# Tuning a minibinder against a creatinase N-terminal domain

The starting design was a 94-residue minibinder set against a creatinase N-terminal domain-containing protein from Synergistota, or possibly just one domain of it.

Target sequence: MPAEHVWKRVEGVREALGKSDAEALVLFVFEGANWESMYYLTGFRGTSSAAVVTKKDAFLITDGRYLSQAQLQSPFTIVPQGQRHRNDTA

Starting binder: HEEEEEEEETVRRFQAALLGIAKALKKGKKGALAAAIFQIKGPTKKVAKLILKSVDKAIKKVKKSSSPLAPFALRFLKKLLRFLPTALDILLSQ

The predicted pose of the binder on its target:
Amino acid sequence: MPAEHVWKRVEGVREALGKSDAEALVLFVFEGANWESMYYLTGFRGTSSAAVVTKKDAFLITDGRYLSQAQLQSPFTIVPQGQRHRNDTA
Amino acid sequence: HEEEEEEEETVRRFQAALLGIAKALKKGKKGALAAAIFQIKGPTKKVAKLILKSVDKAIKKVKKSSSPLAPFALRFLKKLLRFLPTALDILLSQ
């Protein structure tokens, strides 16, 4: 899925956040359901993930087995489940 | 004082979202899984702990339930516990 399509959908989420007092939207995938919404929003086709979209950033959380797939399929910042993202300016 | 009220409201909104998802799953609606979207106003460490505790309490209640919805609710709550701590850590770092 082209990254520009993903960012357009993220723009829609951020517009909705601006209409509320929320700072972030958190999306979770259930196996067999909701994976279509995750794919639509992030480009990630996996069945075990969560997404966090803030006004400035976008993160996709998955377990270590799917980190490489997520990096290929989604332009979101990929975060391993159970670890804080460590994206320093290094 | 005002900060405490915002924290309590954030927890209440999360708990209401869990209840809404459980009710929609009771009706067999797959659209309920799209309602697994939580709008969160930047949590504190205290709020993050309360949110996780709410999920743990809900799991304990579901495990004791004889409702035909219990298996579905349990799978959702376990999925939440797999990813919610990391999501909260991200939000705390914002």
């Amino acid at each position: 899925m082209p990254a520009e399509h993903v960012w357009k959908r993220v723009e829609g989420v951020r517009e909705a956040l601006g209409k509320s007092d929320a700072e972030a939207l958190v999306l979770f995938v259930f196996e067999g359901a909701n994976w279509e919404s995750m794919y639509y929003l992030t480009g990630f086709r996996g069945t075990s993930s969560a997404a966090v979209v803030t006004k400035k950033d976008a993160f996709l959380i998955t377990d270590g087995r799917y980190l490489s797939q997520a990096q290929l399929q989604s332009p979101f910042t990929i975060v391993p489940q159970g670890q804080r993202h460590r994206n320093d300016t290094a | 004082h005002e900060e405490e009220e915002e924290e309590e409201e954030t927890v209440r909104r999360f708990q209401a979202a869990l209840l809404g998802i459980a009710k929609a799953l009771k009706k067999g609606k797959k659209g309920a899984l799209a309602a697994a979207i939580f709008q969160i106003k930047g949590p504190t460490k205290k709020v993050a702990k309360l949110i996780l505790k709410s999920v743990d309490k809900a799991i304990k209640k579901v495990k004791k339930s004889s409702s035909p919805l219990a298996p579905f609710a349990l799978r959702f709550l376990k999925k939440l516990l797999r990813f919610l701590p990391t999501a909260l850590d991200i939000l705390l770092s914002q």

All structures and binding effects described here come from computation, and none was measured.

The binder lay on the target with a strand and a helix. Its strand paired with the target's through backbone hydrogen bonds, Phe38 to target Val26 and Ile40 to target Glu23 and Ala24, while Ile37 rested on target Leu25 and Leu27. The binder's third helix covered a largely hydrophobic face, with Phe76, Lys79, Leu80 and Phe83 gathered around target Phe28 and Phe30. Farther along, Ile90 met target Phe59, Ile61 and Val79, and Leu91 met target Val52.

## 1. Phenylalanine 38 to leucine

This substitution in the binder's strand left predicted binding about the same. Phe38 had hydrogen-bonded to the backbone of target Val26 and leaned on Phe28. Leucine simply packed against Val26, while binder Phe76 picked up a contact with target Phe28, perhaps compensating for the missing ring. The starting sequence remained the working design.

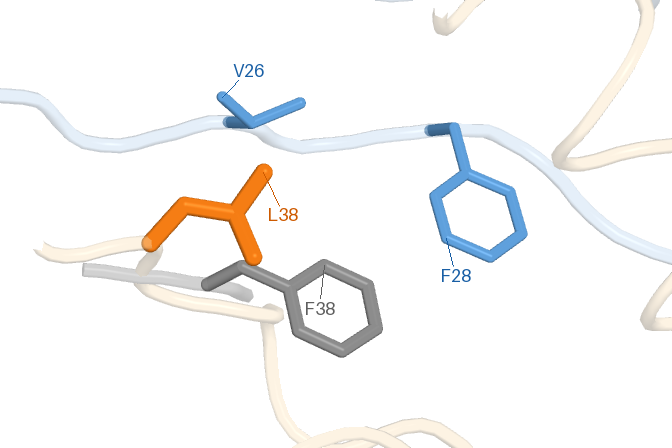
Phenylalanine 38 to leucine beside target Val26 and Phe28, with the old side chain gray, the new one orange and target residues blue. Dashes in these pictures mark polar contacts in a single prediction; the discussion ignores those that don't recur across predictions.

## 2. Leucine 81 to arginine

Predicted binding hardly moved with arginine at this position in the third helix. Neither side chain made lasting contact with the target, so the new charge had no evident partner there. Leu81 stayed.

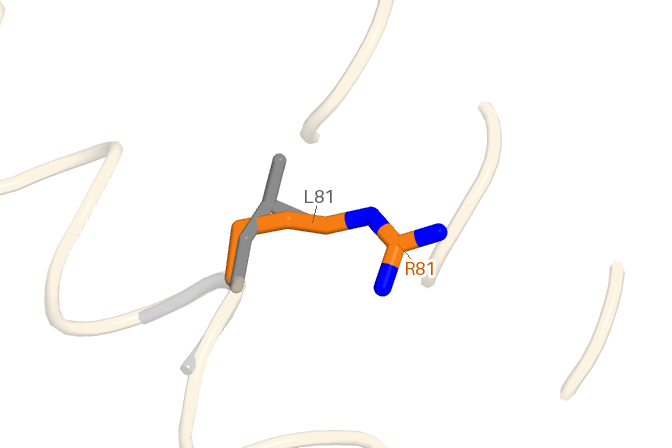
Leucine 81 to arginine, with no target residue near enough to be shown.

## 3. Alanine 34 to serine, glycine 42 to arginine, phenylalanine 72 to tyrosine

Together these substitutions gave stronger predicted binding. In the loop before the binder's strand, Ala34 had only grazed target Asn34. Serine, which adds a hydroxyl, hydrogen-bonded to that residue and also formed a backbone hydrogen bond with target Phe30. Arg42, in the loop after the strand, and Tyr72, in the third helix, held no consistent contacts in this model, though binder Gln39 gained a hydrogen bond to target Ser20.

The serine offers the most visible explanation, but the substitutions were never separated. All three entered the working design.

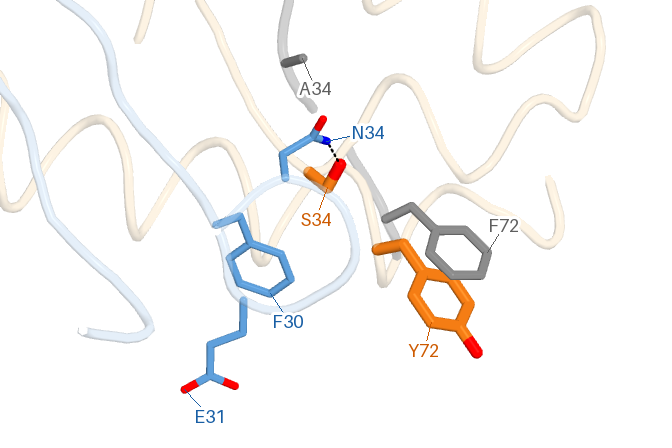
Alanine 34 to serine and phenylalanine 72 to tyrosine with target Phe30, Glu31 and Asn34, the old binder superposed on the new pose.

## 4. Phenylalanine 38 to tryptophan, leucine 80 to asparagine, leucine 91 to tyrosine

Predicted binding was far weaker, and the binder could no longer be placed reliably on the target. Previously Phe38 had paired with target Val26, Leu80 had covered target Phe28, and Leu91 had sat against target Ala24 and Val52. Larger rings or a polar amide could each disturb such hydrophobic packing, but no trustworthy new contacts were available to say which did. None was kept.

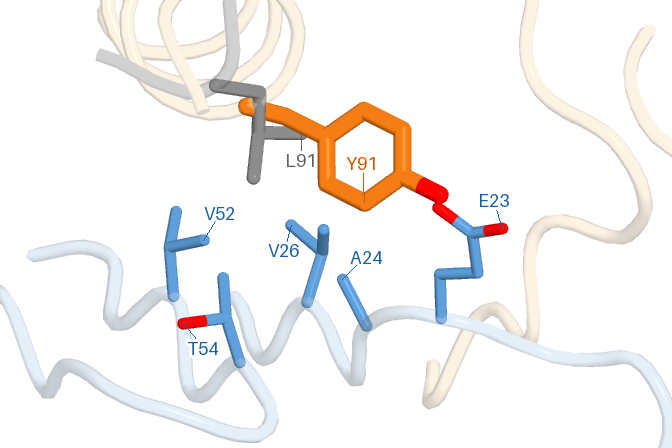
Leucine 91 to tyrosine with target Glu23, Ala24, Val26, Val52 and Thr54.

## 5. Alanine 35 to lysine

Lysine at the start of the binder's strand made predicted binding stronger. The alanine had packed on target Val29 and Asn34, whereas the lysine settled on no partner in this model. Nearby, binder Leu33 regained contacts with target Phe30, Ala33 and Asn34. The benefit may have come through a shift in that loop, though the contacts do not establish it. Lys35 was carried forward.

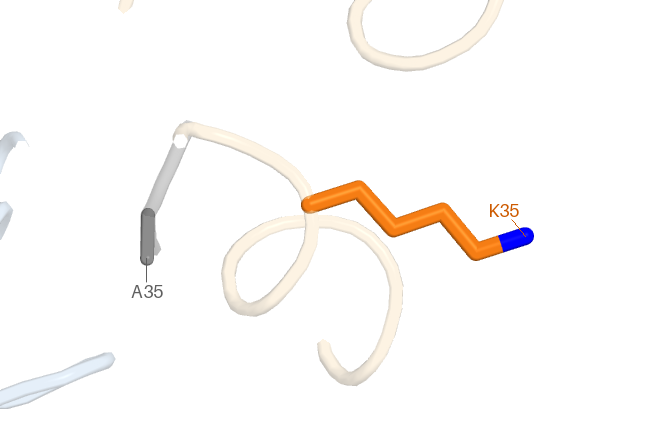
Alanine 35 to lysine, with the old binder superposed on the new pose and no target residue close enough to draw.

## 6. Proline 85 to lysine

Stronger predicted binding followed this substitution in the third helix. Neither residue engaged the target, so the effect was probably indirect. Proline lacks the amide hydrogen needed for regular helical bonding, and replacing it may have steadied the helix carrying binder Phe83 and Thr86. Meanwhile, binder Ser34 took over from Leu33 against target Phe30, Ala33 and Asn34. This became the working design.

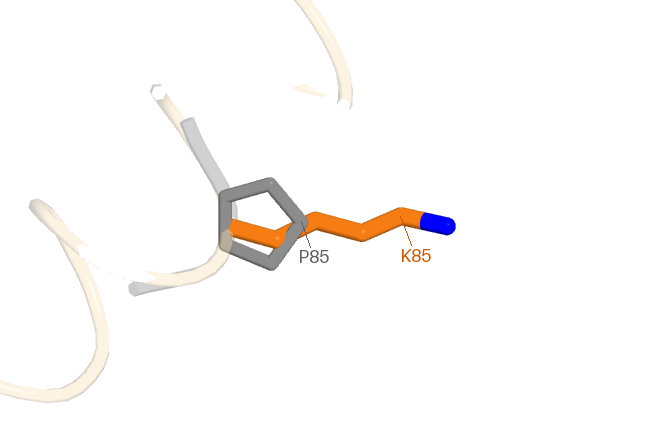
Proline 85 to lysine, with no target residue within drawing range.

## 7. Isoleucine 37 to threonine, lysine 79 to glutamate, leucine 80 to phenylalanine

This combination was predicted to bind much more weakly. In the strand, Ile37 had spanned target Leu25 and Leu27, but the smaller, more polar threonine reached only Leu25. In the helix, Glu79 kept the lysine's contact with target Phe30 and lost Phe28, while Phe80 still lay on Phe28. Thinner hydrophobic coverage is a plausible cause, although no one substitution can be blamed. All were discarded.

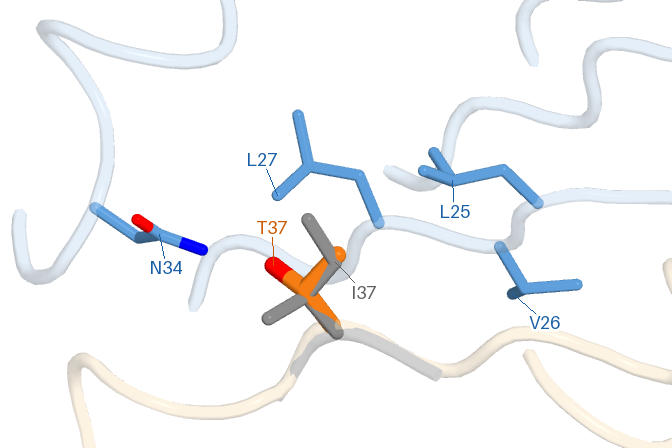
Isoleucine 37 to threonine beside target Leu25, Val26, Leu27 and Asn34.

## 8. Glutamine 39 to valine

There was no appreciable change in predicted binding. From the strand, Gln39 had reached target Leu17 and Ala22 and hydrogen-bonded to Ser20. The shorter valine only brushed Ala22, Ala24 and Leu25. Either the glutamine's contacts were worth little or valine's preference for strands offset their loss. Glutamine was retained.

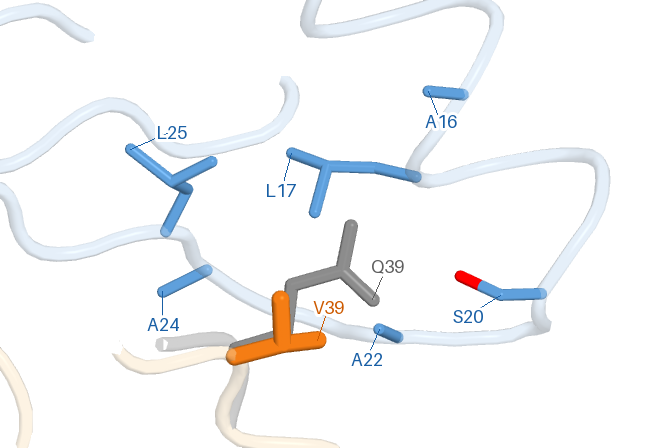
Glutamine 39 to valine among target Leu17, Ser20, Ala22, Ala24 and Leu25.

## 9. Alanine 87 to leucine

Leucine here in the third helix left predicted binding far weaker. Ala87 had scarcely reached target Val52 and Ile61, whereas leucine pressed on both and on Val26. At the other end of the interface, binder Ser34 lost its hydrogen bonds. Despite the added hydrophobic contact, there was probably too little room, and the larger side chain may have unseated the helix. The working design kept alanine.

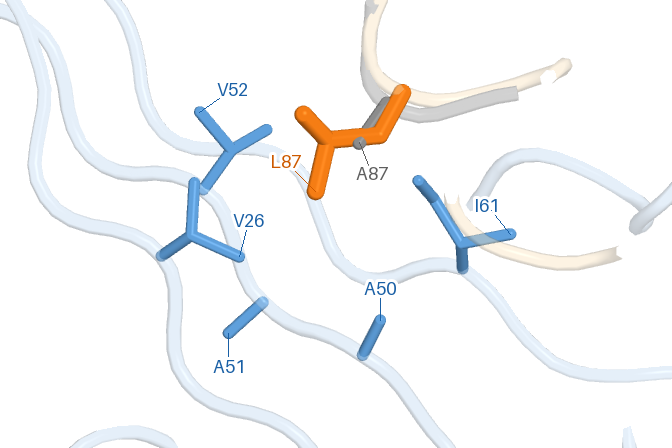
Alanine 87 to leucine facing target Val26, Val52 and Ile61.

## 10. Lysine 35 to arginine, lysine 41 to glutamine, phenylalanine 83 to leucine

Predicted binding came out about level with the working design. In that design's model, Lys35 now lay on target Val29 and Asn34 and hydrogen-bonded to Ser37, and arginine preserved none of this. Gln41, just past the strand, kept the lysine's backbone bond to target Glu23 and added a hydrogen bond to the Ala22 backbone.

In the helix, Leu83 gave up the phenylalanine's contacts with target Ser48 and Thr62 but still covered Phe28, Ser49, Ala50, Ile61 and Gln81. A smaller hydrophobic residue seemed acceptable there, though gains and losses may have cancelled. The set was not adopted.

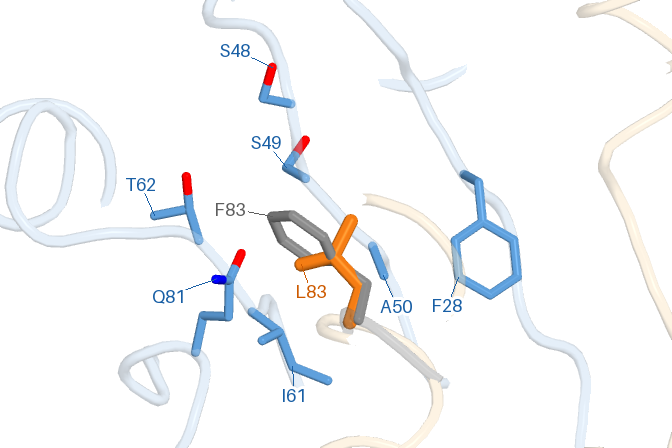
Phenylalanine 83 to leucine amid target Phe28, Ser48, Ala50, Ile61, Thr62 and Gln81.

## 11. Lysine 41 to leucine

This loop substitution made little difference to predicted binding. Leucine packed on target Ala22 as lysine had, although the backbone hydrogen bond to Glu23 dropped out. Since glutamine had also been accommodated, the positive charge appeared dispensable. Lys41 remained in place.

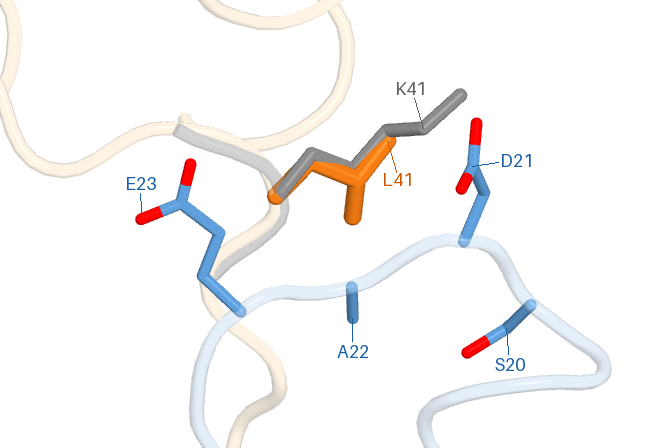
Lysine 41 to leucine next to target Ser20, Asp21, Ala22 and Glu23.

## 12. Lysine 79 to leucine

With leucine at this helical position, predicted binding was essentially unchanged. Both residues lay against target Phe28 and Phe30, suggesting that the lysine served mainly through the hydrocarbon part of its side chain. The working design did not change.

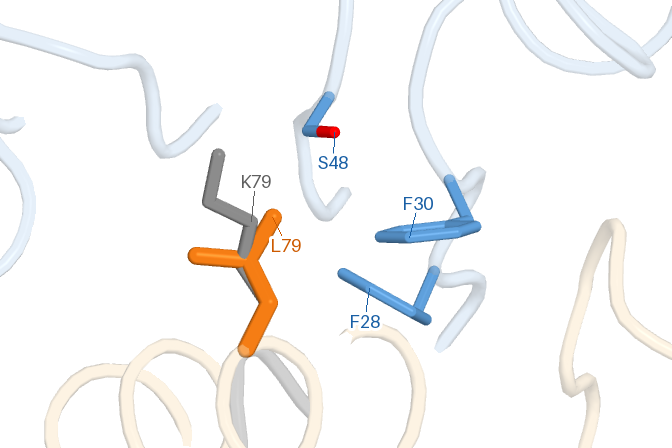
Lysine 79 to leucine with target Phe28, Phe30 and Ser48.

## 13. Leucine 91 to tyrosine

On its own, this substitution near the end of the third helix gave much weaker predicted binding. Leucine had nestled against target Ala24 and Val52. Tyrosine left both, lying on Thr54 and hydrogen-bonding to Glu23. The ring probably did not fit the leucine's hydrophobic niche, and the polar contact was apparently a poor trade. This substitution could therefore have accounted for much of the loss in design 4. It was dropped.

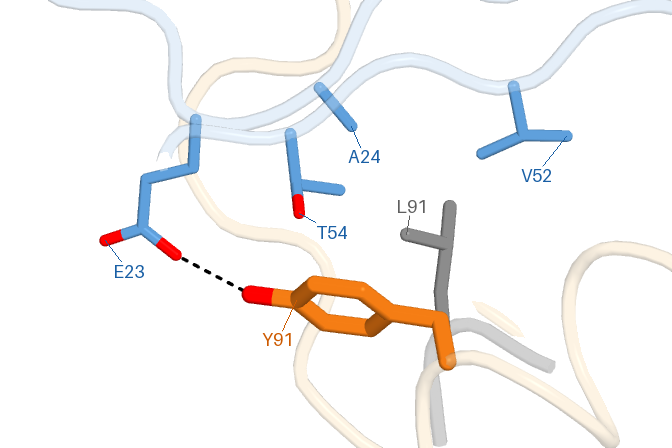
Leucine 91 to tyrosine near target Glu23, Ala24, Val52 and Thr54.

## 14. Arginine 75 to tyrosine, phenylalanine 76 to tyrosine, glutamine 94 to asparagine

The three substitutions weakened predicted binding sharply. In the third helix, Arg75 had lain on target Phe30 and formed a salt bridge with Glu31, while tyrosine merely skimmed Glu31. Tyr76 kept target Phe30 but lost Phe28, perhaps because its hydroxyl suited that nonpolar surface poorly. At the binder's tail, Asn94 settled on target Phe59, which glutamine had hardly reached. Binder Lys79 took up a salt bridge to target Glu31, evidently without making up the deficit. None was retained.

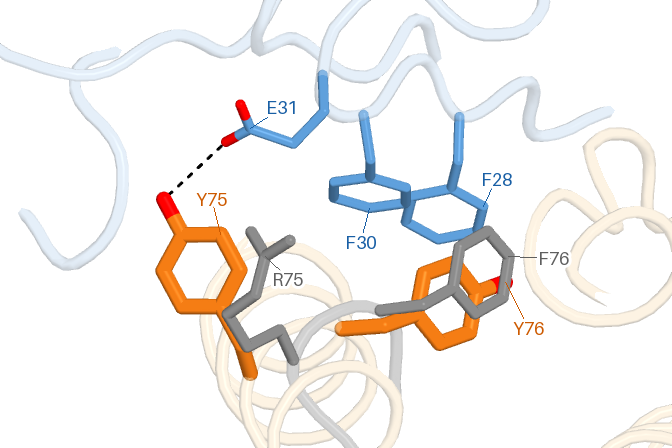
Phenylalanine 76 to tyrosine and arginine 75 to tyrosine beside target Phe28, Phe30 and Glu31.

## 15. Arginine 75 to histidine

Predicted binding was weaker with histidine alone. Shorter than arginine and mostly uncharged, it lost both the packing on target Phe30 and the salt bridge to Glu31. The position thus appeared to reward length and positive charge together. The drop was smaller than in design 14, so the tyrosine at this position or its companions presumably cost more. Arg75 stayed.

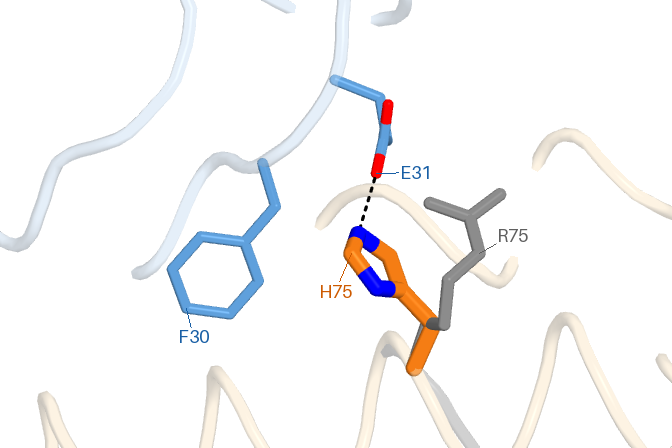
Arginine 75 to histidine with target Phe30 and Glu31.

## 16. Arginine 42 to glutamine, arginine 75 to serine, glutamine 94 to histidine

This design had weaker predicted binding than the working design. In the latter's model, Arg42 formed salt bridges with target Asp21 and Glu23, which the neutral glutamine could not. Ser75 lost hold of target Phe30 and Glu31, and His94 stayed as marginal as the glutamine it replaced. Losing the charge pairs probably mattered, but the result did not isolate Arg42, since replacing Arg75 alone had already been costly. All three were set aside.

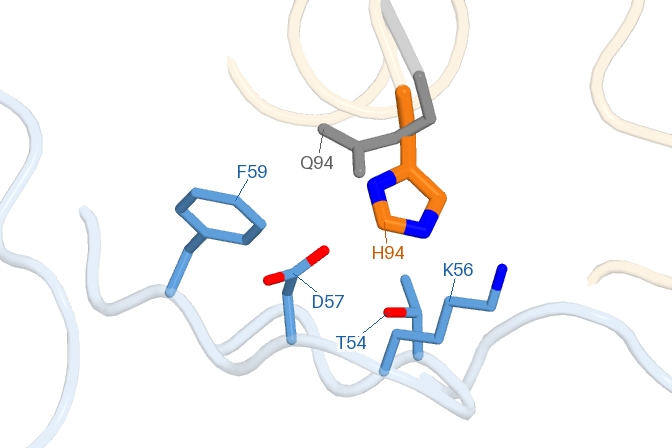
Glutamine 94 to histidine near target Thr54, Lys56, Asp57 and Phe59.

## 17. Isoleucine 37 to proline

Proline in the binder's strand made predicted binding far weaker. It touched target Leu27 but lost Leu25, and binder Ser34 and Lys35 shed hydrogen bonds to target Phe30 and Ser37, respectively. Like threonine earlier, it covered only half of the leucine pair, and its constrained backbone may also have distorted the strand. Isoleucine was kept.

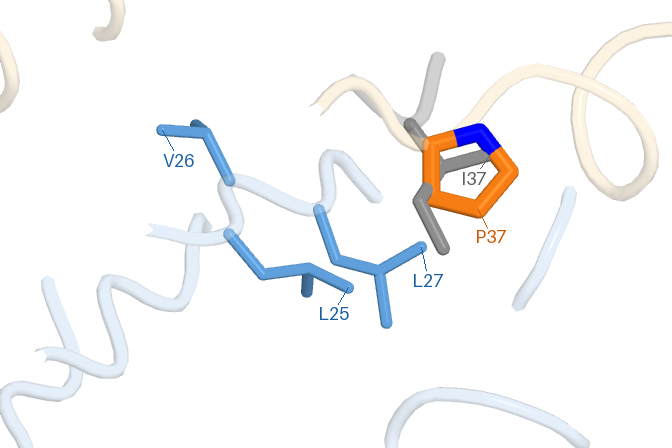
Isoleucine 37 to proline against target Leu25, Val26 and Leu27.

## 18. Arginine 82 to histidine, leucine 91 to glutamine, glutamine 94 to threonine

A large fall in predicted binding accompanied these substitutions in the third helix and tail. His82 still lay on target Gln81, Gln91 still met target Ala24 and Val52, and Thr94 gained packing on target Phe59. Apart from losses around binder Ser34 and Lys35, the contacts explained little. A polar amide in the leucine's hydrophobic niche is a reasonable suspect, but it was not tested alone. The set was not carried forward.

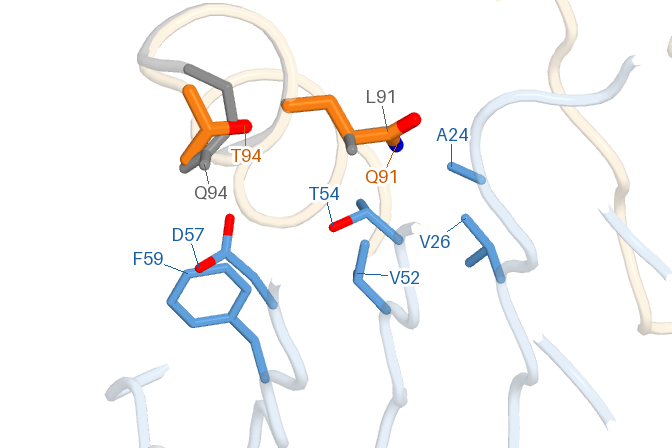
Leucine 91 to glutamine and glutamine 94 to threonine with target Ala24, Val26, Val52, Thr54, Asp57 and Phe59.

## The resulting binder

Design 6 was the best overall, with a confidently modelled interface and far stronger predicted binding than the start. It carried alanine 34 to serine, alanine 35 to lysine, glycine 42 to arginine, phenylalanine 72 to tyrosine and proline 85 to lysine.

Final binder: HEEEEEEEETVRRFQAALLGIAKALKKGKKGALSKAIFQIKRPTKKVAKLILKSVDKAIKKVKKSSSPLAPYALRFLKKLLRFLKTALDILLSQ

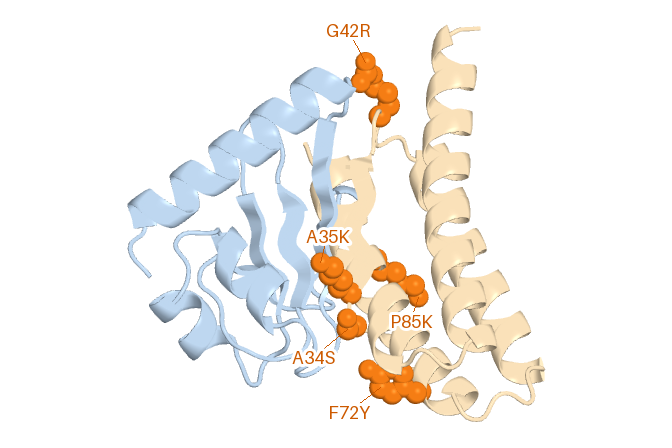
The whole final complex, with the target pale blue, the binder pale orange and side chains that differ from the start as orange spheres.

## What this target wants

The predictions favor a binder strand paired with the target's backbone from Glu23 to Phe28, with isoleucine at binder position 37 spanning target Leu25 and Leu27. Alongside it they favor a proline-free helix that covers target Phe28, Phe30 and Ile61 with nonpolar groups, supplied here by binder positions 76, 79, 80, 83 and 90. Leucine was tolerated at 38 and 79, and at 83 in combination. Fit appears tighter toward the helix's end, where position 87 preferred a small alanine and position 91 a leucine against target Ala24 and Val52.

At the edges, the predictions favor Arg75 reaching across target Phe30 to Glu31, and lysine over alanine at 35. Ser34 beside target Asn34 and Arg42 beside target Asp21 and Glu23 belong to the favored design, though neither was tested alone. They argue against proline in the strand, extra bulk at 87, tyrosine at 91 and a shorter, uncharged residue at 75. More tentatively, they also disfavor polar residues at 37, 80 and 91.